User: The target is the bacterial addiction module toxin RelE.

Target sequence: MPKWEQAKVYNSFRLLAEFGTLLGMPHARHIQGKLWELRPGGVRLLYFTFENSQFVILHGFRKQTNQTPRLEIEIALRRVQELEET

Starting minibinder: MPFIIKIKLKPYPGLSKKEKKILEKAVAKEIFDLAAELIKEGKGGSEIAALLYFKLLEVAEPFFDVTLIIPNKKAQGIKSEKNVRVEIEFLDNN

Modelled complex:
Amino acid sequence: MPKWEQAKVYNSFRLLAEFGTLLGMPHARHIQGKLWELRPGGVRLLYFTFENSQFVILHGFRKQTNQTPRLEIEIALRRVQELEET
Amino acid sequence: MPFIIKIKLKPYPGLSKKEKKILEKAVAKEIFDLAAELIKEGKGGSEIAALLYFKLLEVAEPFFDVTLIIPNKKAQGIKSEKNVRVEIEFLDNN
């Protein structure tokens, strides 16, 4: 991963840790239910919050279109279900 | 209050118990060695979390579902990102 992309991911984590659920576009976008998306450069990171105390980053992928692919959403939602069953 | 980075790794189905143990040990070594280095350099929690995430994509993602957890600083009363801890949990696949 190029250093400029790494810096954008770092900035996304910093903003998420600082602002939590107040973080919105262009940095974060709501997807569905509890699932959100961080948007650092050409990378997308699907996450959810646990009681607004922690942010659980489930799945990362490289953007290829303007829409989040359904497969990526399904992977992340399955992981949410698995984490909630524990 | 430390900035705690939590990592949960769930192995893909089809790995033998022996393969799983070898991979867990190798991944843990890579992650804790990098974490120790970054903490010693004085890097903050968010930067360490990002760098660990990239290492996890390199060494863990081929064999594990990777989950990275970072704190909400205000909700947890974290005033500085300089007191960093890293925790790894290896989950069972049933």
């Amino acid at each position: 991963m190029p250093k400029w992309e790494q810096a954008k991911v770092y900035n996304s984590f910093r903003l998420l840790a600082e602002f939590g659920t107040l973080l919105g576009m262009p940095h974060a976008r709501h997807i569905q239910g509890k699932l959100w998306e961080l948007r650092p450069g050409g990378v997308r990171l699907l996450y959810f919050t646990f009681e607004n105390s922690q942010f659980v980053i489930l799945h990362g992928f490289r953007k290829q279109t303007n829409q989040t692919p359904r497969l990526e959403i399904e992977i992340a939602l399955r992981r949410v279900q698995e984490l909630e069953e524990t | 209050m430390p900035f705690i980075i939590k990592i949960k790794l769930k192995p893909y189905p089809g790995l033998s118990k022996k393969e799983k143990k070898i991979l867990e040990k190798a991944v843990a070594k890579e992650i804790f060695d990098l974490a120790a280095e970054l903490i010693k350099e004085g890097k903050g929690g968010s930067e360490i979390a990002a760098l660990l995430y990239f290492k996890l994509l390199e060494v863990a993602e081929p064999f594990f579902d990777v989950t990275l957890i970072i704190p909400n600083k205000k909700a947890q009363g974290i005033k500085s990102e300089k007191n960093v801890r890293v925790e790894i949990e290896f989950l069972d696949n049933n």

Expert: All structures and effects on binding here are computed predictions, not measurements.

User: What happens when the first candidate swaps the binder's alanine 75 to lysine?

Expert: The swap is predicted to be severely damaging. Ala75 sits in a loop against the target's Ser53, whereas lysine only grazes Asn52 and Ser53. Contacts shift elsewhere too, with the binder's Ser46 leaving the target's Tyr10 and Phe13. A long, charged side chain may fit this spot poorly, so Ala75 stays.

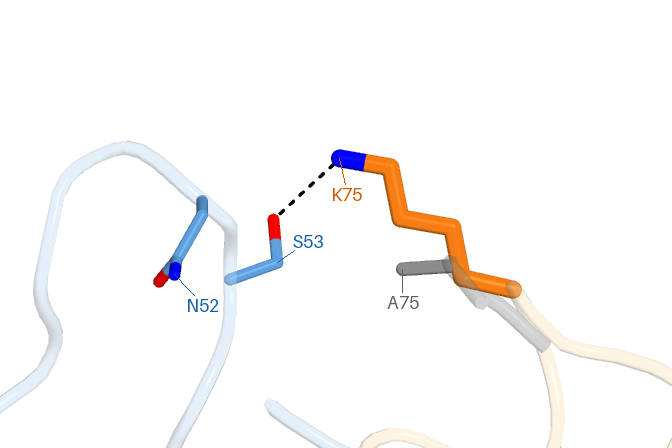
Alanine 75 to lysine near the target's Asn52 and Ser53, with the old side chain gray, the new one orange and target residues blue. Here and below, any dashes link polar atoms that lie close in one sampled model; the discussion ignores those that don't recur across predictions.

User: What about tyrosine 53 to aspartate?

Expert: This is predicted to be damaging. From the binder's second helix, Tyr53 rests on the target's Phe13, Leu45 and Ile57. Aspartate keeps Phe13 and gains a hydrogen bond to His59 and a salt bridge with Arg62, but loses Leu45 and Ile57. The polar links apparently cannot replace the ring's hydrophobic coverage, and the parent sequence is unchanged.

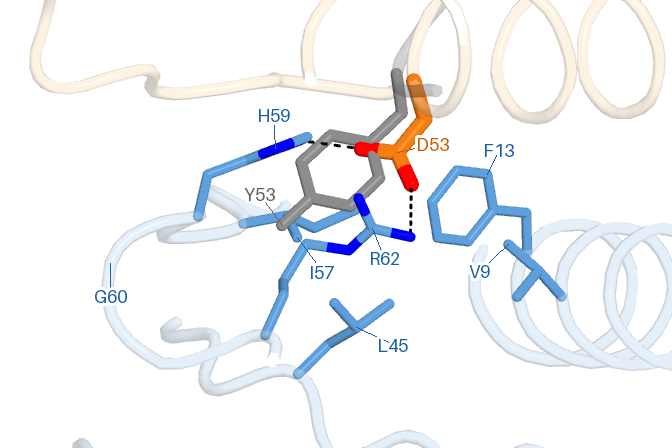
Tyrosine 53 to aspartate, with target residues including Phe13, Leu45, Ile57, His59 and Arg62.

User: And valine 66 to isoleucine?

Expert: That swap is predicted to be tolerated, with no real change. Either side chain, on the binder's second strand, only brushes the target's Ile57, Leu58 and Arg79. The extra carbon seems to find little to do, and valine remains.

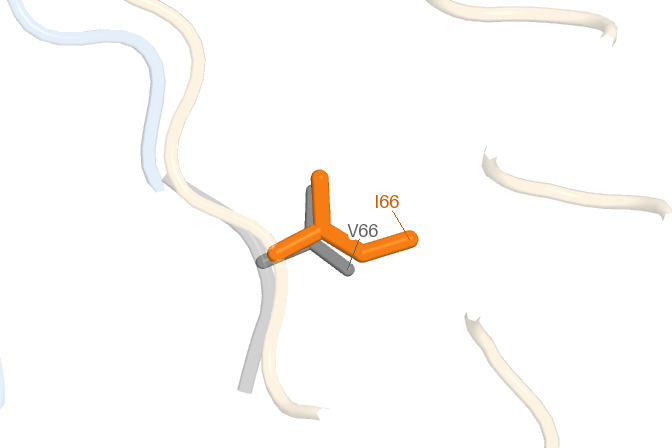
Valine 66 to isoleucine, with no target residue close enough to be drawn.

User: How does proline 71 to valine fare?

Expert: It is predicted to be damaging. Pro71, on the same strand, lightly touches the target's Ala17 and Ser53 through Phe55. Valine settles against Gln54, but the binder's Leu68, Ile69 and Ile70 lose their packing on the target's Phe13, Gln54 and Ile57, respectively. Proline restricts the backbone and may hold those neighbors in place. It is retained.

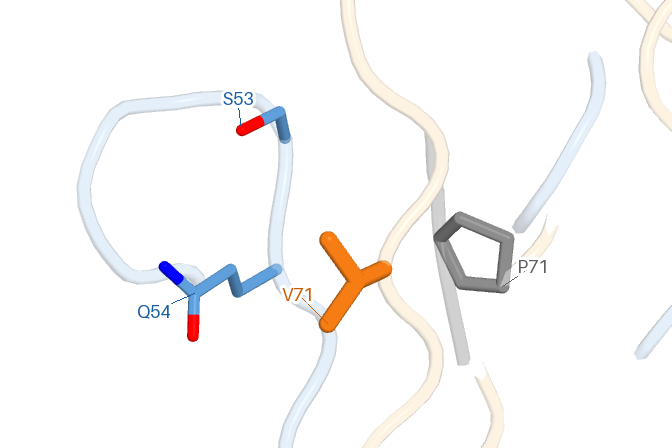
Proline 71 to valine beside the target's Ser53 and Gln54.

User: Suppose the swap is alanine 50 to valine.

Expert: Severe damage is predicted. Ala50, in the second helix, nestles against the target's Val9, Tyr10 and Phe13. Valine meets the same residues, but the binder's Ser46 loses the target's Phe13 and its Phe3 loses Ala17. The likely reason is crowding, with added bulk pushing the helices apart. Alanine stays.

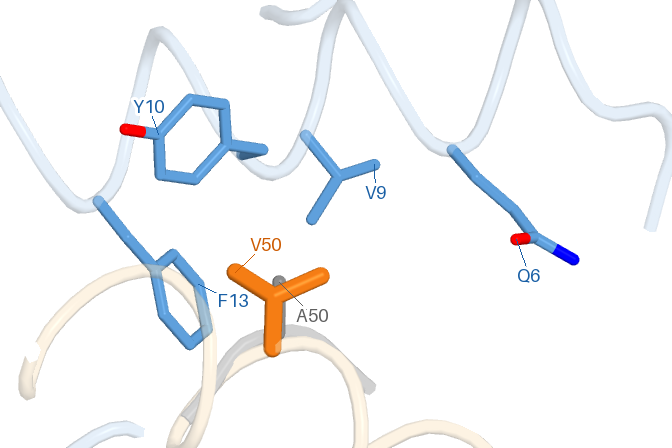
Alanine 50 to valine facing the target's Gln6, Val9, Tyr10 and Phe13.

User: What does lysine 8 to asparagine do?

Expert: The candidate is predicted to be tolerated, about level with the parent sequence. Both residues, on the binder's first strand, barely reach the target's Leu83, which suggests that the charge contributes little. The swap is not carried forward.

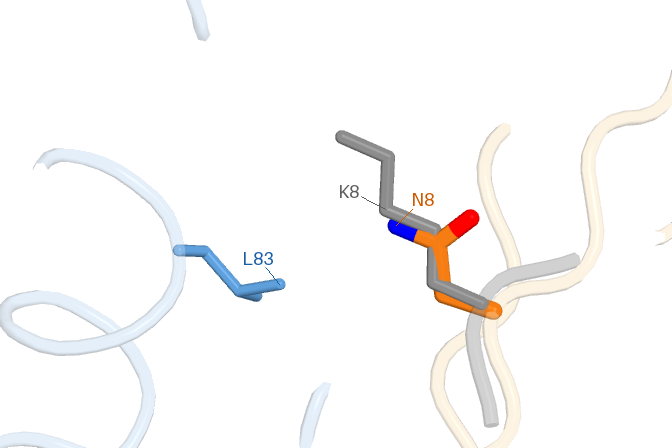
Lysine 8 to asparagine near the target's Leu83.

User: How about tyrosine 53 to methionine?

Expert: Methionine is predicted to be damaging. It keeps the target's Phe13 and Leu45 and picks up Val9, but gives up Ile57. Hydrophobic character alone seems insufficient, perhaps because a slim, flexible chain covers less than a broad ring. Tyrosine remains.

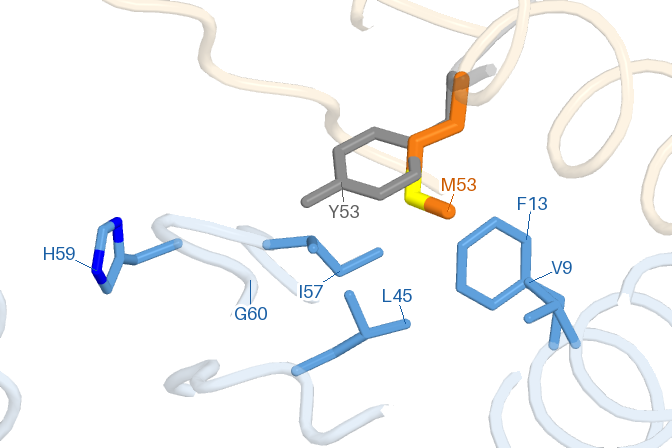
Tyrosine 53 to methionine, with target residues including Val9, Phe13, Leu45 and Ile57.

User: And tyrosine 53 to isoleucine?

Expert: This one is predicted to be severely damaging. Isoleucine holds only the target's Phe13, losing Leu45 and Ile57, though the binder's Leu51 now meets the target's Gln6. Every replacement tried here loses Ile57, so the ring's reach probably matters. Isoleucine's branching next to the backbone may also sit awkwardly in this helix. The parent sequence keeps Tyr53.

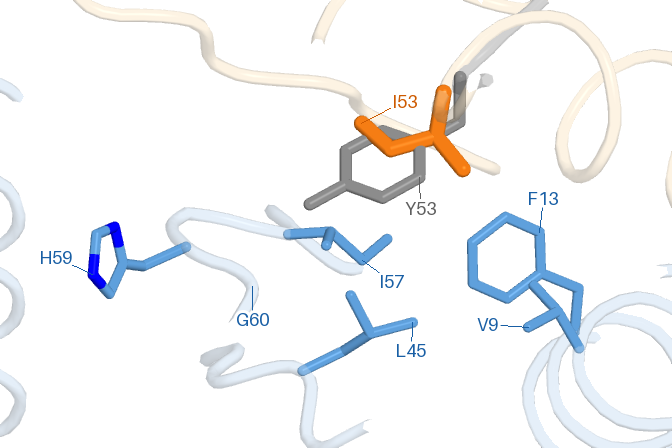
Tyrosine 53 to isoleucine, with target residues including Phe13, Leu45 and Ile57.

User: What comes of alanine 50 to isoleucine?

Expert: It too is predicted to be severely damaging. Where alanine fits against the target's Val9, Tyr10 and Phe13, isoleucine leaves the complex without a reliable modelled arrangement, so its contacts cannot be read. Together with valine, this suggests there is no room for a larger, branched side chain. Ala50 is kept.

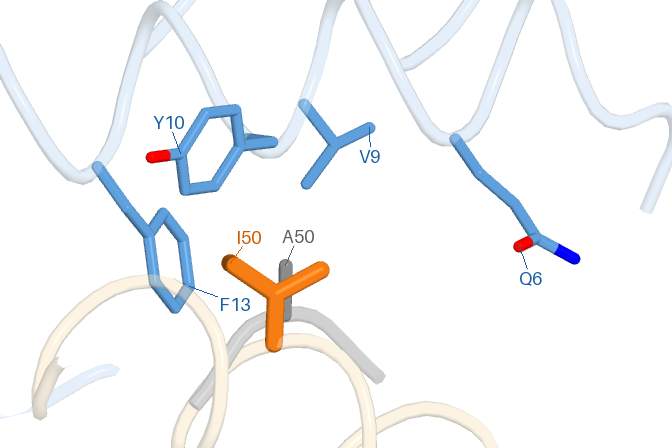
Alanine 50 to isoleucine with the target's Gln6, Val9, Tyr10 and Phe13.

User: What is the effect of isoleucine 70 to lysine?

Expert: The prediction is that it is highly damaging. Ile70, on the second strand, lies against the target's Phe13, Phe55 and Ile57, and its backbone hydrogen bonds to that of Phe55. With lysine, no dependable placement of the binder emerges. Burying a charge among these nonpolar residues is probably costly, and isoleucine stays.

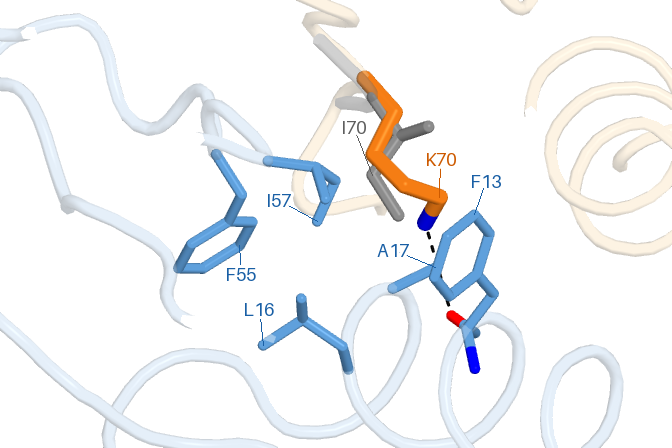
Isoleucine 70 to lysine among the target's Phe13, Leu16, Ala17, Phe55 and Ile57.

User: What about the binder's methionine 1 to asparagine?

Expert: This swap is predicted to be advantageous. Neither residue, at the binder's N-terminus, makes lasting contact with the target, so the contacts do not explain the gain. The candidate becomes the parent sequence, carrying Asn1 forward.

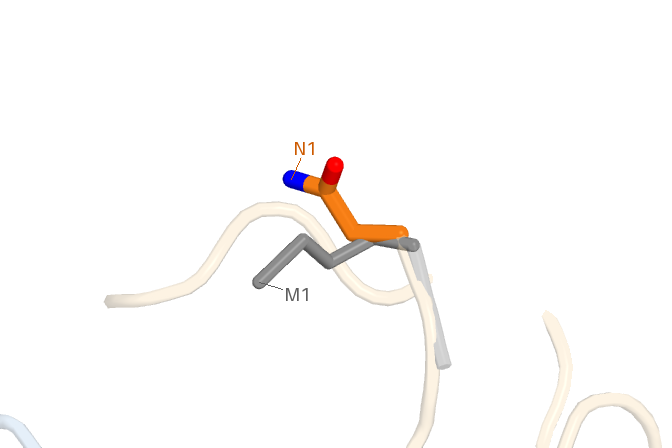
Methionine 1 to asparagine, with no target residue near enough to be drawn.

User: How does lysine 10 to glutamine compare with that parent sequence?

Expert: It is predicted to be tolerated, making little difference. Lys10, on the first strand, forms a salt bridge with the target's Glu82, while glutamine has no steady partner. The binder's Asp65 also loses its salt bridge with the target's Arg79, which gains a hydrogen bond from the binder's Thr67. Either that bond compensates or these charge pairs add little. Lys10 remains.

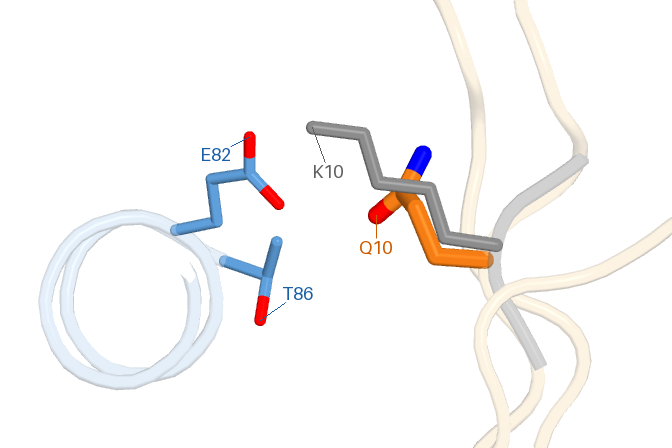
Lysine 10 to glutamine near the target's Glu82 and Thr86.

User: And isoleucine 70 to leucine?

Expert: Leucine is predicted to be tolerated, with no clear gain or loss. In the current parent sequence, Ile70 touches the target's Phe13, Leu16, Phe55 and Ile57. Leucine keeps the packing on Phe13 and Ile57 and the backbone bond to Phe55. Set beside lysine, this suggests that being nonpolar matters more here than exact shape. Ile70 is retained.

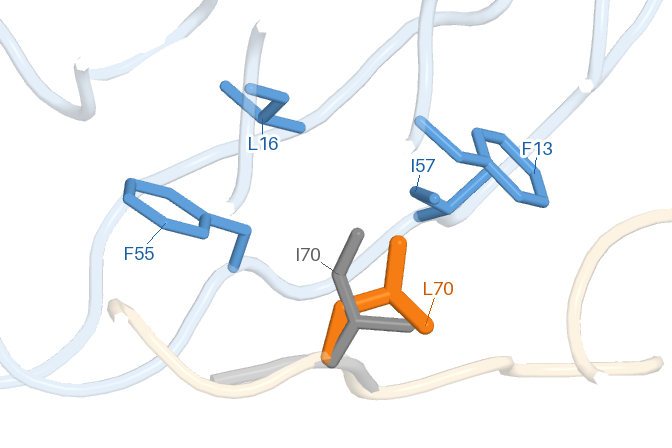
Isoleucine 70 to leucine among the target's Phe13, Leu16, Phe55 and Ile57.

User: What happens with leucine 68 to tyrosine?

Expert: That is predicted to be severely damaging. Leu68, on the second strand, rests on the target's Phe13 and forms a backbone hydrogen bond with Ile57. Tyrosine keeps the bond but packs on Ile57 instead of Phe13. The binder's Ser46 also leaves Phe13, its Lys10 loses the salt bridge to Glu82, and its Asp65 stops packing on Arg79. The ring may be too bulky for this space, so leucine stays.

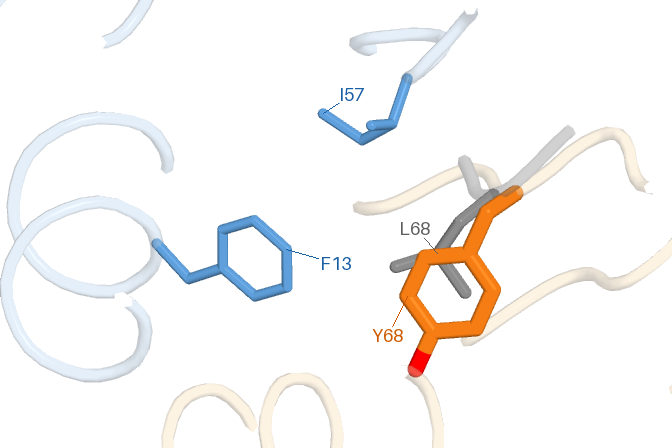
Leucine 68 to tyrosine beside the target's Phe13 and Ile57.

User: How does lysine 8 to threonine do?

Expert: The swap is predicted to be tolerated, leaving things much as they are. Threonine loses lysine's faint touch on the target's Leu83, and the binder's Ile70 slips off the target's Ile57. As with asparagine, position 8 seems undemanding. The parent sequence keeps lysine.

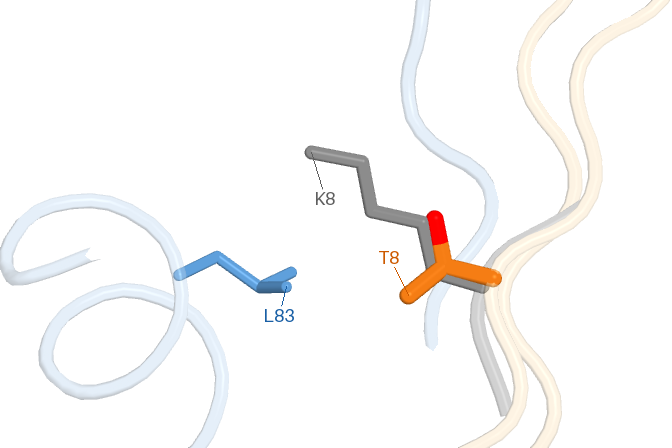
Lysine 8 to threonine near the target's Leu83.

User: What about tyrosine 12 to lysine?

Expert: This candidate is predicted to be advantageous. Tyr12, in a binder loop, has no stable contact with the target. Lysine lies near the target's Arg79, a like charge that would ordinarily repel it, so its own contact does not explain the gain. The benefit may be indirect, since the binder's Lys10 now packs on the target's Glu82 and its Tyr53 regains Ile57. Lys12 joins the parent sequence.

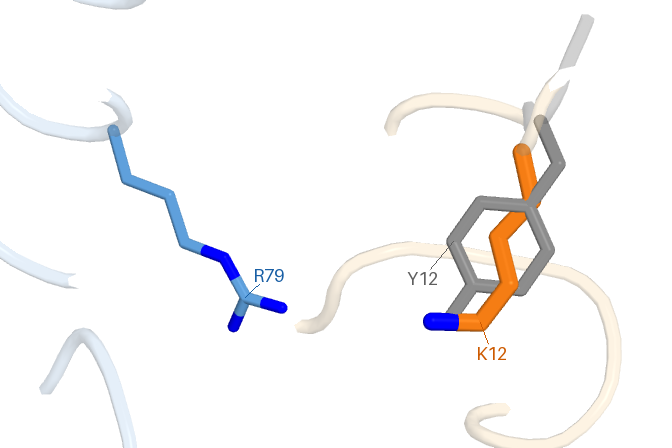
Tyrosine 12 to lysine near the target's Arg79.

User: Which design is best overall?

Expert: The one combining methionine 1 to asparagine with tyrosine 12 to lysine. It is predicted to be strongly advantageous over the starting design, and its interface is modelled with confidence.

Final sequence: NPFIIKIKLKPKPGLSKKEKKILEKAVAKEIFDLAAELIKEGKGGSEIAALLYFKLLEVAEPFFDVTLIIPNKKAQGIKSEKNVRVEIEFLDNN

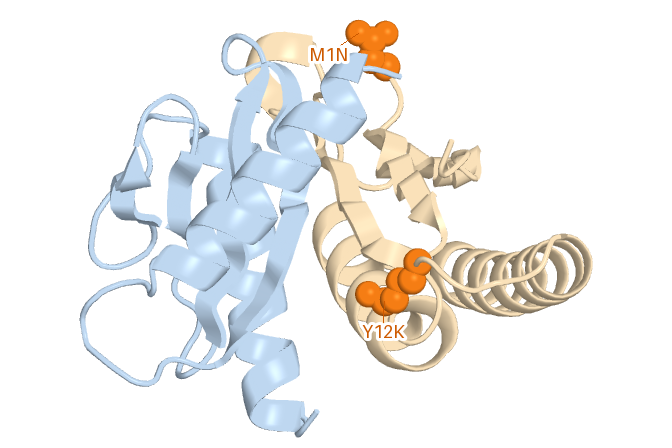
The whole final complex, with the target pale blue, the binder pale orange and the changed side chains, Asn1 and Lys12, as orange spheres.

User: What does this target want from a binder?

Expert: The predictions favor a close, nonpolar fit around the target's Phe13. On the binder's helix, that means small Ala50 against the target's Val9, Tyr10 and Phe13, and aromatic Tyr53 reaching Leu45 and Ile57. On the binder's strand, it means leucine at 68 and isoleucine or leucine at 70, with backbone hydrogen bonds to the target's Ile57 and Phe55. Pro71 and Ala75 are best left in place.

The predictions disfavor branched bulk at binder position 50, shorter or slimmer residues at 53, tyrosine at 68, and lysine at 70 or 75. Positions 8, 10 and 66 accept the swaps tried. Asn1 and Lys12 are favored, though neither forms an attractive contact of its own with the target.